Substitutions in an antibody Fv directed at a UPF0147 protein

The target is UPF0147 protein ENN26_00125 from Thermofilum adornatum: MGEVVPQIKNAIELLKQIADDRGVPRNIRRVATESIEVLMNPEMTPGLKAATVISKLDEISMDPNTPLFARTKIWQIVSLLEQVKD

The starting Fv has the sequence: VH: QVQLQQPGTDLVKPGASVKLSCKASGYDPEYNILHWVKQRPGQGLEWIGNIYVVLEKTNQNEKFKNKATLTVDKSSSTAYMHLSSLTSEDSAVYYCAIRVEGPSYWGQGTTLTVSS VL: DIVMTQSQKFMSTSVGDRVSVTCKASQNVGNLVAWYQQKPGQSPKALIYSASNRQSGVPDRFTGSGSGTDFTLTISDVQSEDLTEYFCEQASPNGRTFGGGTKLEIK

In silico complex, binder last:
Amino acid sequence: MGEVVPQIKNAIELLKQIADDRGVPRNIRRVATESIEVLMNPEMTPGLKAATVISKLDEISMDPNTPLFARTKIWQIVSLLEQVKD
Amino acid sequence: QVQLQQPGTDLVKPGASVKLSCKASGYDPEYNILHWVKQRPGQGLEWIGNIYVVLEKTNQNEKFKNKATLTVDKSSSTAYMHLSSLTSEDSAVYYCAIRVEGPSYWGQGTTLTVSS
Amino acid sequence: DIVMTQSQKFMSTSVGDRVSVTCKASQNVGNLVAWYQQKPGQSPKALIYSASNRQSGVPDRFTGSGSGTDFTLTISDVQSEDLTEYFCEQASPNGRTFGGGTKLEIK
């Protein structure tokens, strides 16, 4: 009780790497921070958190200004979050 | 079990500052949002703000923007609220609280008395 | 800011009765409403989260209902220990607001 779903915890850790990486464009770092806030929202179910963040991340993964290393991390995060069910 | 420990009382003089603490146990504090709430005697509850521990990012009620500063020490799992320029209006019980997947948990509160 | 209004500050009831405490939000908050009990000199005790889910250890005589803007805490079979104060809260993570409270008193 009180434990974060493992996939959500791992997603937060990867998102923080993006948010803290100055080699990542500012708009993408902002989406990473906002995604962490969604994943930490205790008023949302795990499935809703995951779906909301996947939608945000899909949008920026299509941005041509997203560096390849960030895009690779985004795909990993999406893969983790797709495992989260209500 | 989730527990938030707060000191019971603090007595300070007007114009001083105080740092209130909230020590967390029984959950992973890094992945939760900690809130601070004020309650003046005989009055309702007033949200001060929160801190996202993993981000060390705060959101605050505009009323408290220049009064309260929220921080966290991850190594001790202790959240702090610094209150500055104290007046009698700051005499209140201050609670820390969290929600864990819906349910909420509250500290017992610190009664702050600002007295000349 | 979302204003939570508890229009009755005091309500009279008797042990064994059924009483309903109401709370109105100034805008649609979905089901993001919590209910608290507070006895004098104590911290708030959480009763209900997400409008209708009872927190563990809370007697089943406490039920929450409503969505959108109108919310109700119902206490069936009122006990003497229930004659205290109740607050609603809209539970948005970045801007919580509380109702002014409703105090249940003996009739």

Residues are numbered sequentially along each chain. The site combines a helical surface, including target Lys9, Ile12, Glu13, Lys16, Ile36, Glu37 and Met40, with the loop from Asn41 to Met44, nearby Lys49 and the N-terminus. Heavy-chain CDR-H1 and CDR-H2 cover the helices, while CDR-H3 and the light chain meet the loop. All structures here, and all verdicts on whether binding rises, falls or holds, come from computation rather than measurement. Each mutant is compared with the parent sequence, the best design up to that point.

Changing heavy-chain leucine 55 to phenylalanine in CDR-H2 is expected to reduce affinity. The ring lies against target Thr33 and Ile36, as leucine does, but heavy-chain Lys57 stops packing against target Glu37. The extra bulk may disturb its neighbor without reaching anything new.

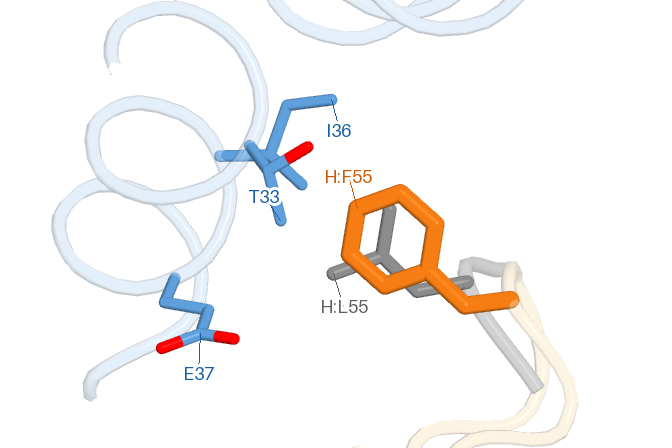
Heavy-chain leucine 55 to phenylalanine, with the old side chain gray, the new one orange, and target Thr33, Ile36 and Glu37 blue. Here and below, any dashes link polar atoms that lie close in one sampled model; the discussion ignores those that don't recur across predictions.

A mutant combining heavy-chain tyrosine 105 to phenylalanine with light-chain alanine 91 to arginine is expected to be a weaker binder. Position 105 loses a marginal contact with target Met1, while Arg91 in CDR-L3 gains a salt bridge to target Glu43. That glutamate already pairs with heavy-chain Arg99 and light-chain Arg96, so another positive charge may crowd it, although either substitution could be responsible.

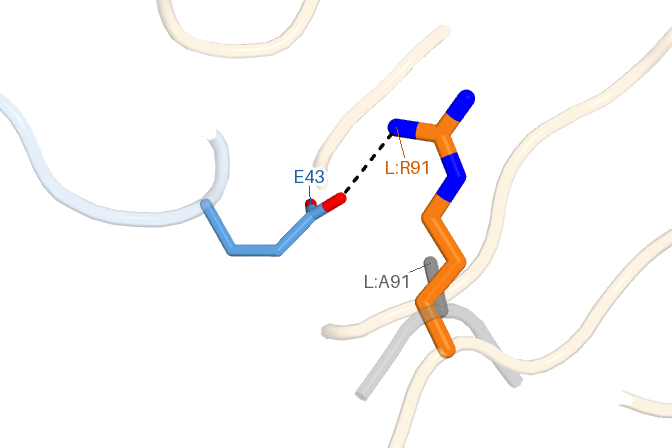
Light-chain alanine 91 to arginine, with target Glu43.

The substitution of heavy-chain arginine 99 to lysine in CDR-H3 is expected to enhance affinity. Both residues rest against target Pro42 and form a salt bridge with Glu43, so the contacts do not explain the gain; perhaps the slimmer lysine fits more easily. This mutant becomes the parent sequence.

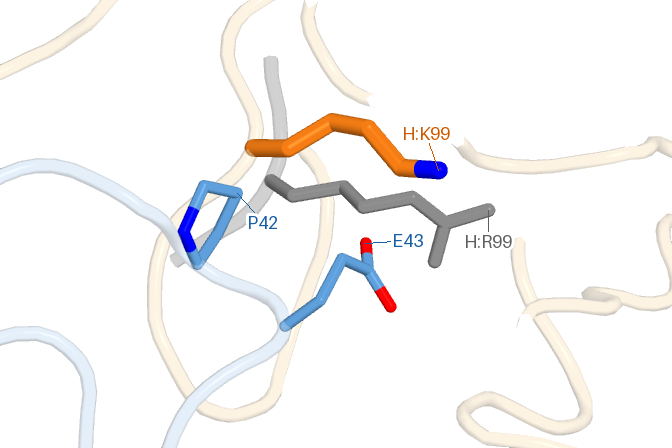
Heavy-chain arginine 99 to lysine, with target Pro42 and Glu43.

Next door, heavy-chain valine 100 to phenylalanine is expected to leave affinity about the same. Valine meets only target Gly2, whereas the ring also reaches Met1 and Glu3. Chain ends are often mobile, which may make these contacts worth little. The parent sequence keeps valine.

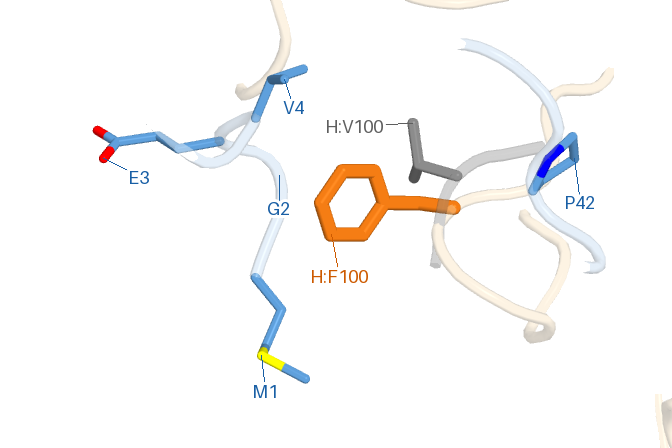
Heavy-chain valine 100 to phenylalanine, with target Met1, Gly2, Glu3, Val4 and Pro42.

Together, heavy-chain glutamate 30 to isoleucine and valine 54 to phenylalanine are expected to enhance affinity greatly. Position 30 in CDR-H1 only grazes target Met40, before and after. In CDR-H2, Val54 contacts target Ile12, Lys16 and Met40, and Phe54 extends this to Glu13 and Ile36, while heavy-chain Leu55 shifts from target Thr33 to Met40. Fuller coverage of a largely hydrophobic patch is a plausible cause, but neither substitution is tested alone. Both enter the parent sequence.

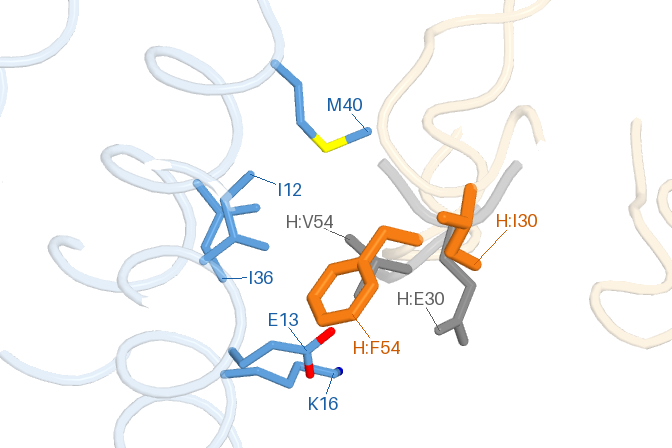
Heavy-chain valine 54 to phenylalanine and glutamate 30 to isoleucine, with target Ile12, Glu13, Lys16, Ile36 and Met40.

Pairing heavy-chain tyrosine 27 to leucine with light-chain proline 93 to lysine is expected to give a much weaker binder. Neither residue at 27 holds a steady target contact, and Lys93 loses the proline's slight touch on target Asn41 and Glu43. Heavy-chain Tyr31 also loses its packing against target Lys9 and Ile12 and its hydrogen bond to Glu13, although nearby residues gain contacts. Tyr27 may support CDR-H1 from behind, or Pro93 may stiffen CDR-L3.

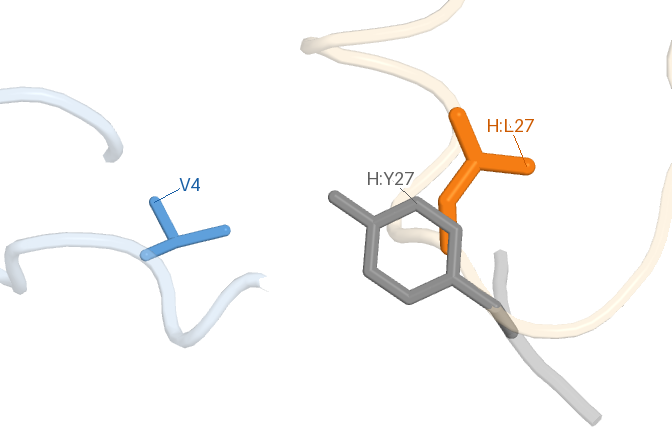
Heavy-chain tyrosine 27 to leucine, with target Val4.

With heavy-chain tyrosine 31 to asparagine and light-chain serine 50 to alanine, affinity is expected to fall sharply. Tyr31 in CDR-H1 spans target Val4, Lys9 and Ile12 and hydrogen bonds to Glu13; asparagine retains only Val4. Heavy-chain Phe54 also loses target Glu13, Ile36 and Met40. In CDR-L2, alanine gives up the serine's faint contact with target Glu43.

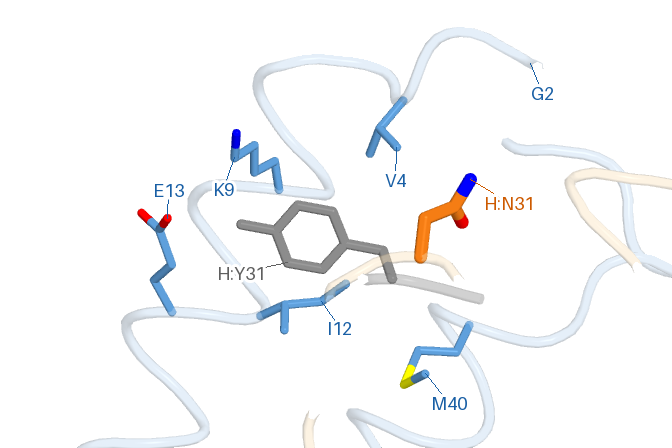
Heavy-chain tyrosine 31 to asparagine, with target Val4, Lys9, Ile12, Glu13 and Met40.

On its own, heavy-chain tyrosine 31 to valine is expected to reduce affinity. Valine likewise reaches only target Val4, and heavy-chain Phe54 loses the same contacts. A new salt bridge from heavy-chain Asp28 to target Lys9 does not compensate. The tyrosine appears both to bridge to the helix and to help seat Phe54.

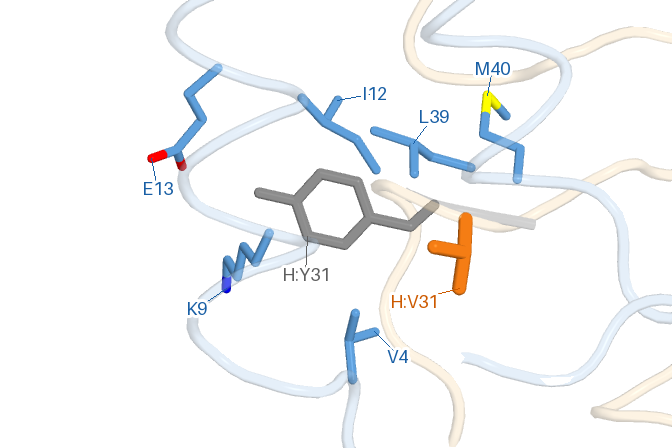
Heavy-chain tyrosine 31 to valine, with target Val4, Lys9, Ile12, Glu13 and Met40.

The mutant carrying heavy-chain tyrosine 52 to phenylalanine and leucine 55 to arginine is expected to bind far more weakly. In the parent sequence, Tyr52 lies against target Glu37 and Met40, and Leu55 against Ile36 and Met40. The mutant cannot be placed reliably, so its contacts are unknown. A charge on this hydrophobic patch could be costly, as could the missing hydroxyl.

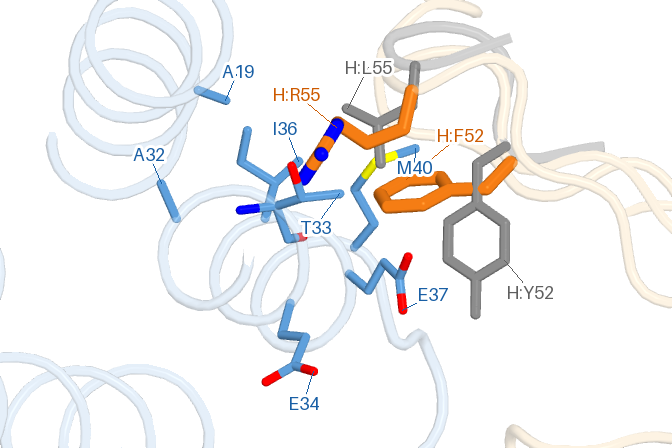
Heavy-chain leucine 55 to arginine and tyrosine 52 to phenylalanine, laid onto the parent's pose, with target Thr33, Ile36, Glu37 and Met40.

Combining heavy-chain isoleucine 33 to valine with lysine 99 to arginine is expected to reduce affinity. Ile33 in CDR-H1 brushes target Met40 and Pro42, and valine brushes only Met40. Arg99 keeps the Pro42 contact and Glu43 salt bridge and adds packing against Glu43, which also gains a bridge from light-chain Arg96. The decline despite these additions agrees with the earlier preference for lysine, though valine may contribute.

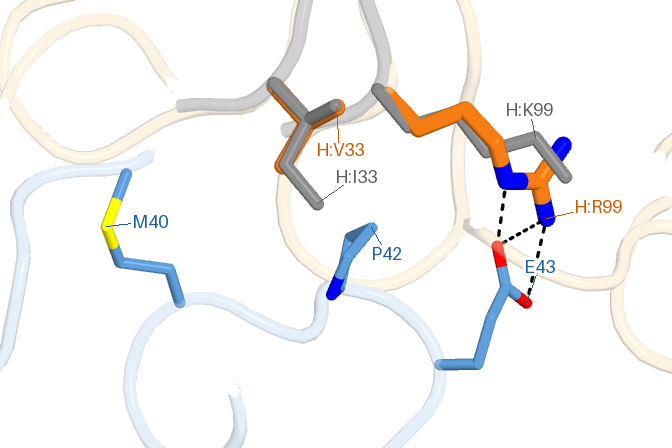
Heavy-chain lysine 99 to arginine and isoleucine 33 to valine, with target Met40, Pro42 and Glu43.

A much weaker binder is expected from heavy-chain lysine 57 to glutamate together with glutamate 101 to threonine. The original residues form salt bridges with target Glu37 and Lys49, respectively. The mutant adopts a different pose, with Glu57 pairing with target Arg26 and Arg30, and Thr101 touching Thr52 and hydrogen bonding to Lys56. The original charge pairs probably help set the orientation of the Fv.

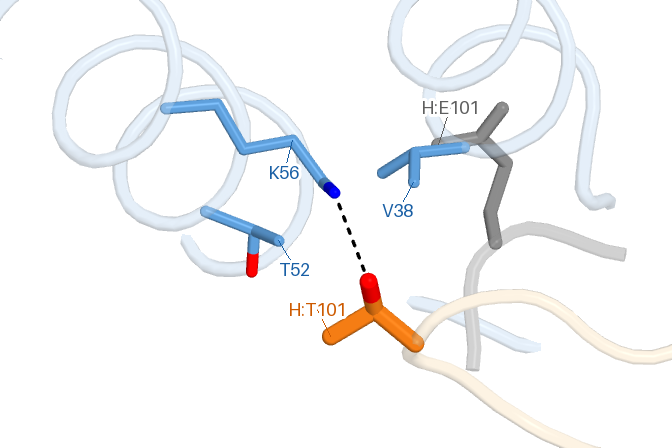
Heavy-chain glutamate 101 to threonine, with the parent laid onto the new pose and target Val38, Thr52 and Lys56.

Changing heavy-chain isoleucine 33 to proline is expected to reduce affinity greatly. Proline presses against target Pro42 but leaves Met40, and the backbone hydrogen bond between heavy-chain Gly102 and target Pro42 disappears. New contacts with target Glu43 and Pro46 do not make up for this. Proline's constrained backbone may distort the seating of the loops.

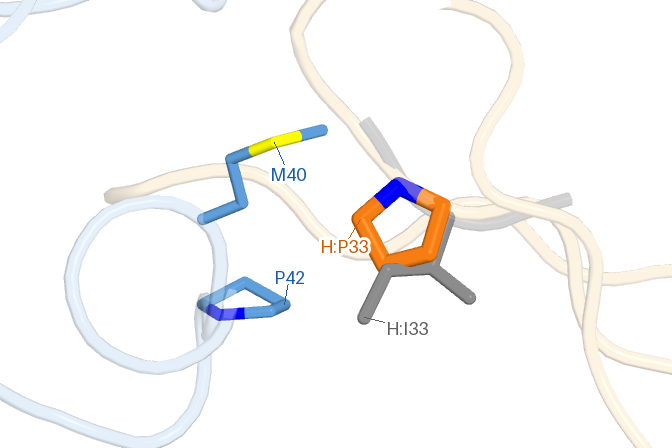
Heavy-chain isoleucine 33 to proline, with target Met40 and Pro42.

Heavy-chain isoleucine 33 to arginine is also expected to give a far weaker binder. No dependable pose emerges. A long, charged side chain presumably suits the nonpolar space beside target Met40 and Pro42 poorly.

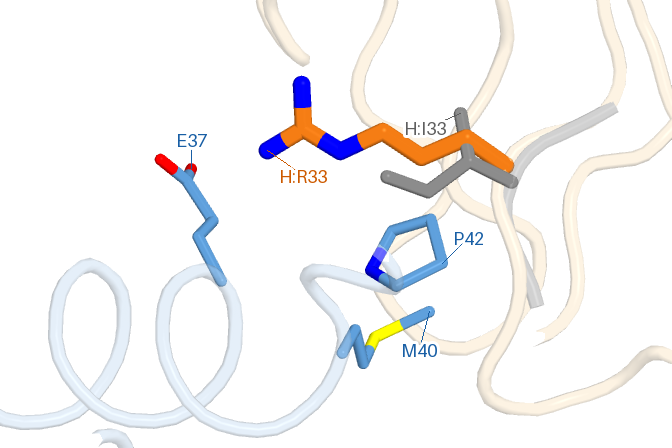
Heavy-chain isoleucine 33 to arginine, laid onto the parent's pose, with target Glu37, Met40 and Pro42.

For heavy-chain tyrosine 52 to glycine, a large loss of affinity is expected. Removing the ring abolishes its contacts with target Glu37 and Met40, and heavy-chain Lys57 no longer packs against Glu37. Despite new contacts at target Gly2, Pro42 and Glu43, the ring seems necessary to fill this space and support the lysine.

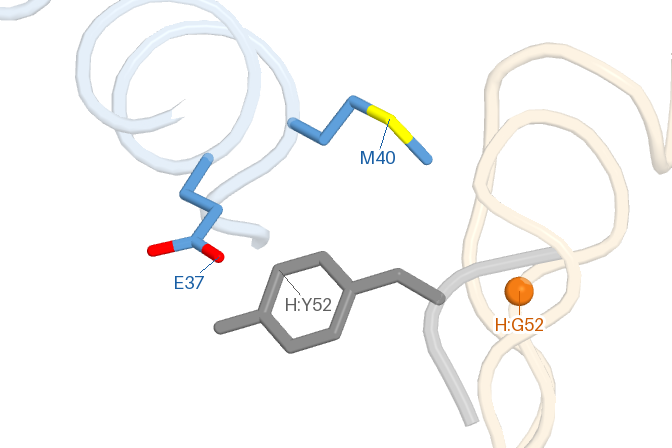
Heavy-chain tyrosine 52 to glycine, with target Glu37 and Met40.

Heavy-chain leucine 55 to serine, combined with lysine 57 to histidine, is expected to weaken binding greatly. The mutant's placement is uncertain. Serine is small and polar where leucine covers target Ile36 and Met40, and mostly uncharged histidine is a poor salt-bridge partner for Glu37. Either could account for the loss.

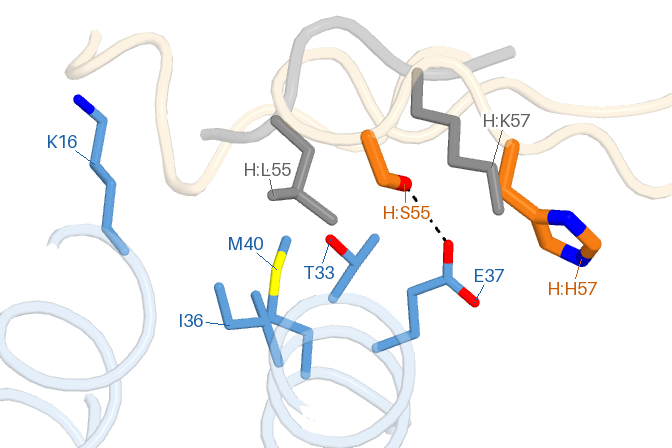
Heavy-chain leucine 55 to serine and lysine 57 to histidine, with target Thr33, Ile36, Glu37 and Met40.

The substitution of heavy-chain tyrosine 31 to threonine is expected to reduce affinity sharply. Like asparagine and valine, threonine retains only target Val4, and heavy-chain Phe54 again loses Glu13, Ile36 and Met40. Its hydroxyl forms no bond to Glu13, suggesting that the reach of the tyrosine matters.

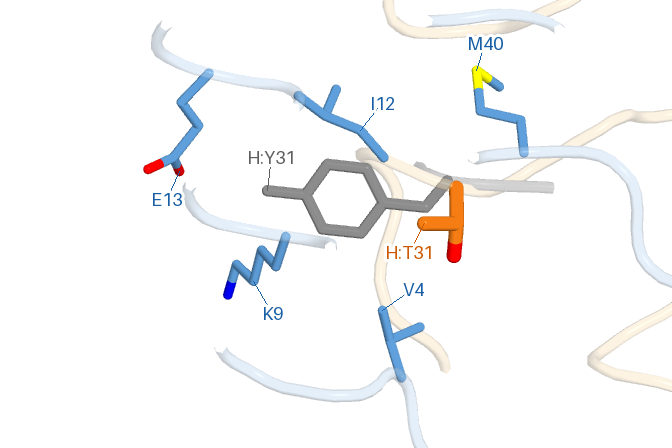
Heavy-chain tyrosine 31 to threonine, with target Val4, Lys9, Ile12, Glu13 and Met40.

A mutant with heavy-chain tyrosine 27 to aspartate and glycine 102 to asparagine is expected to be a much weaker binder. Where tyrosine has no steady target contact, Asp27 brings a negative charge close to target Glu3. Asn102 loses the glycine's backbone hydrogen bond to target Pro42, and heavy-chain Phe54 loses Ile36. Repulsion, a reshaped loop or both may be involved.

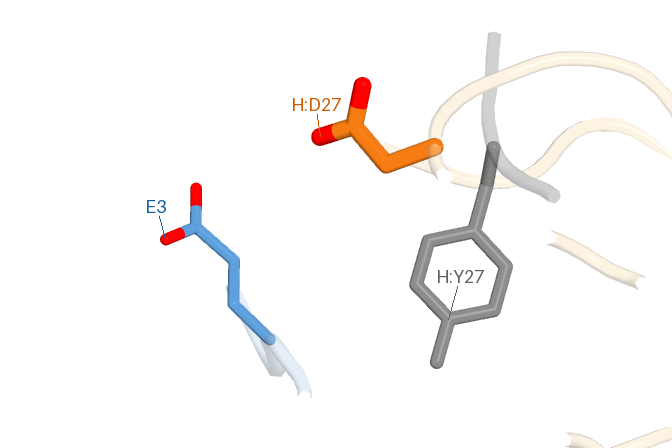
Heavy-chain tyrosine 27 to aspartate, with the parent laid onto the new pose and target Glu3.

Changing heavy-chain isoleucine 33 to alanine is expected to reduce affinity greatly. Only the light contacts with target Met40 and Pro42 vanish, which hardly explains so large an effect. Taken with the other substitutions here, this suggests that isoleucine also braces the surrounding loops.

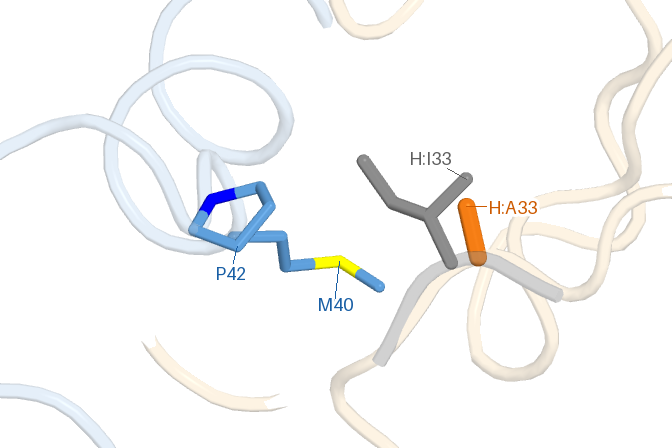
Heavy-chain isoleucine 33 to alanine, with target Met40 and Pro42.

The best design carries heavy-chain glutamate 30 to isoleucine, valine 54 to phenylalanine and arginine 99 to lysine. Its interface is modelled with confidence, and it is expected to be a much stronger binder than the starting Fv: VH: QVQLQQPGTDLVKPGASVKLSCKASGYDPIYNILHWVKQRPGQGLEWIGNIYVFLEKTNQNEKFKNKATLTVDKSSSTAYMHLSSLTSEDSAVYYCAIKVEGPSYWGQGTTLTVSS VL: DIVMTQSQKFMSTSVGDRVSVTCKASQNVGNLVAWYQQKPGQSPKALIYSASNRQSGVPDRFTGSGSGTDFTLTISDVQSEDLTEYFCEQASPNGRTFGGGTKLEIK

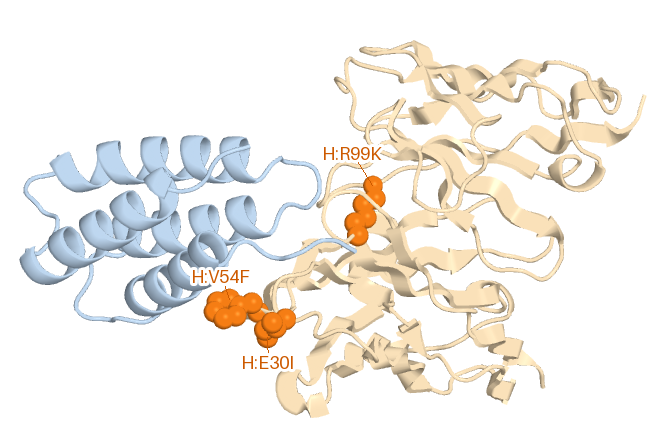
The final complex, with the target pale blue, the Fv pale orange and the substituted side chains as orange spheres.

The predictions favor a binder that covers target Ile12, Ile36 and Met40 with fitted aromatic and aliphatic side chains: heavy-chain Tyr52, Phe54 (introduced alongside Ile30) and Leu55, with Ile33 at the edge. They also favor tyrosine at heavy-chain 31, long enough to span target Val4, Lys9 and Ile12 and hydrogen bond to Glu13. Around this core, heavy-chain Lys57, Lys99 and Glu101 complement target Glu37, Glu43 and Lys49, and heavy-chain Gly102 bonds to the backbone of Pro42.

The predictions disfavor shortening heavy-chain 31 or 52, replacing Ile33 and enlarging Leu55. From paired substitutions, they also caution against polar residues at 55, disrupting the salt bridges, replacing Tyr27 or Gly102, and adding arginine near target Glu43. Extra coverage of the target's N-terminus brings no predicted gain.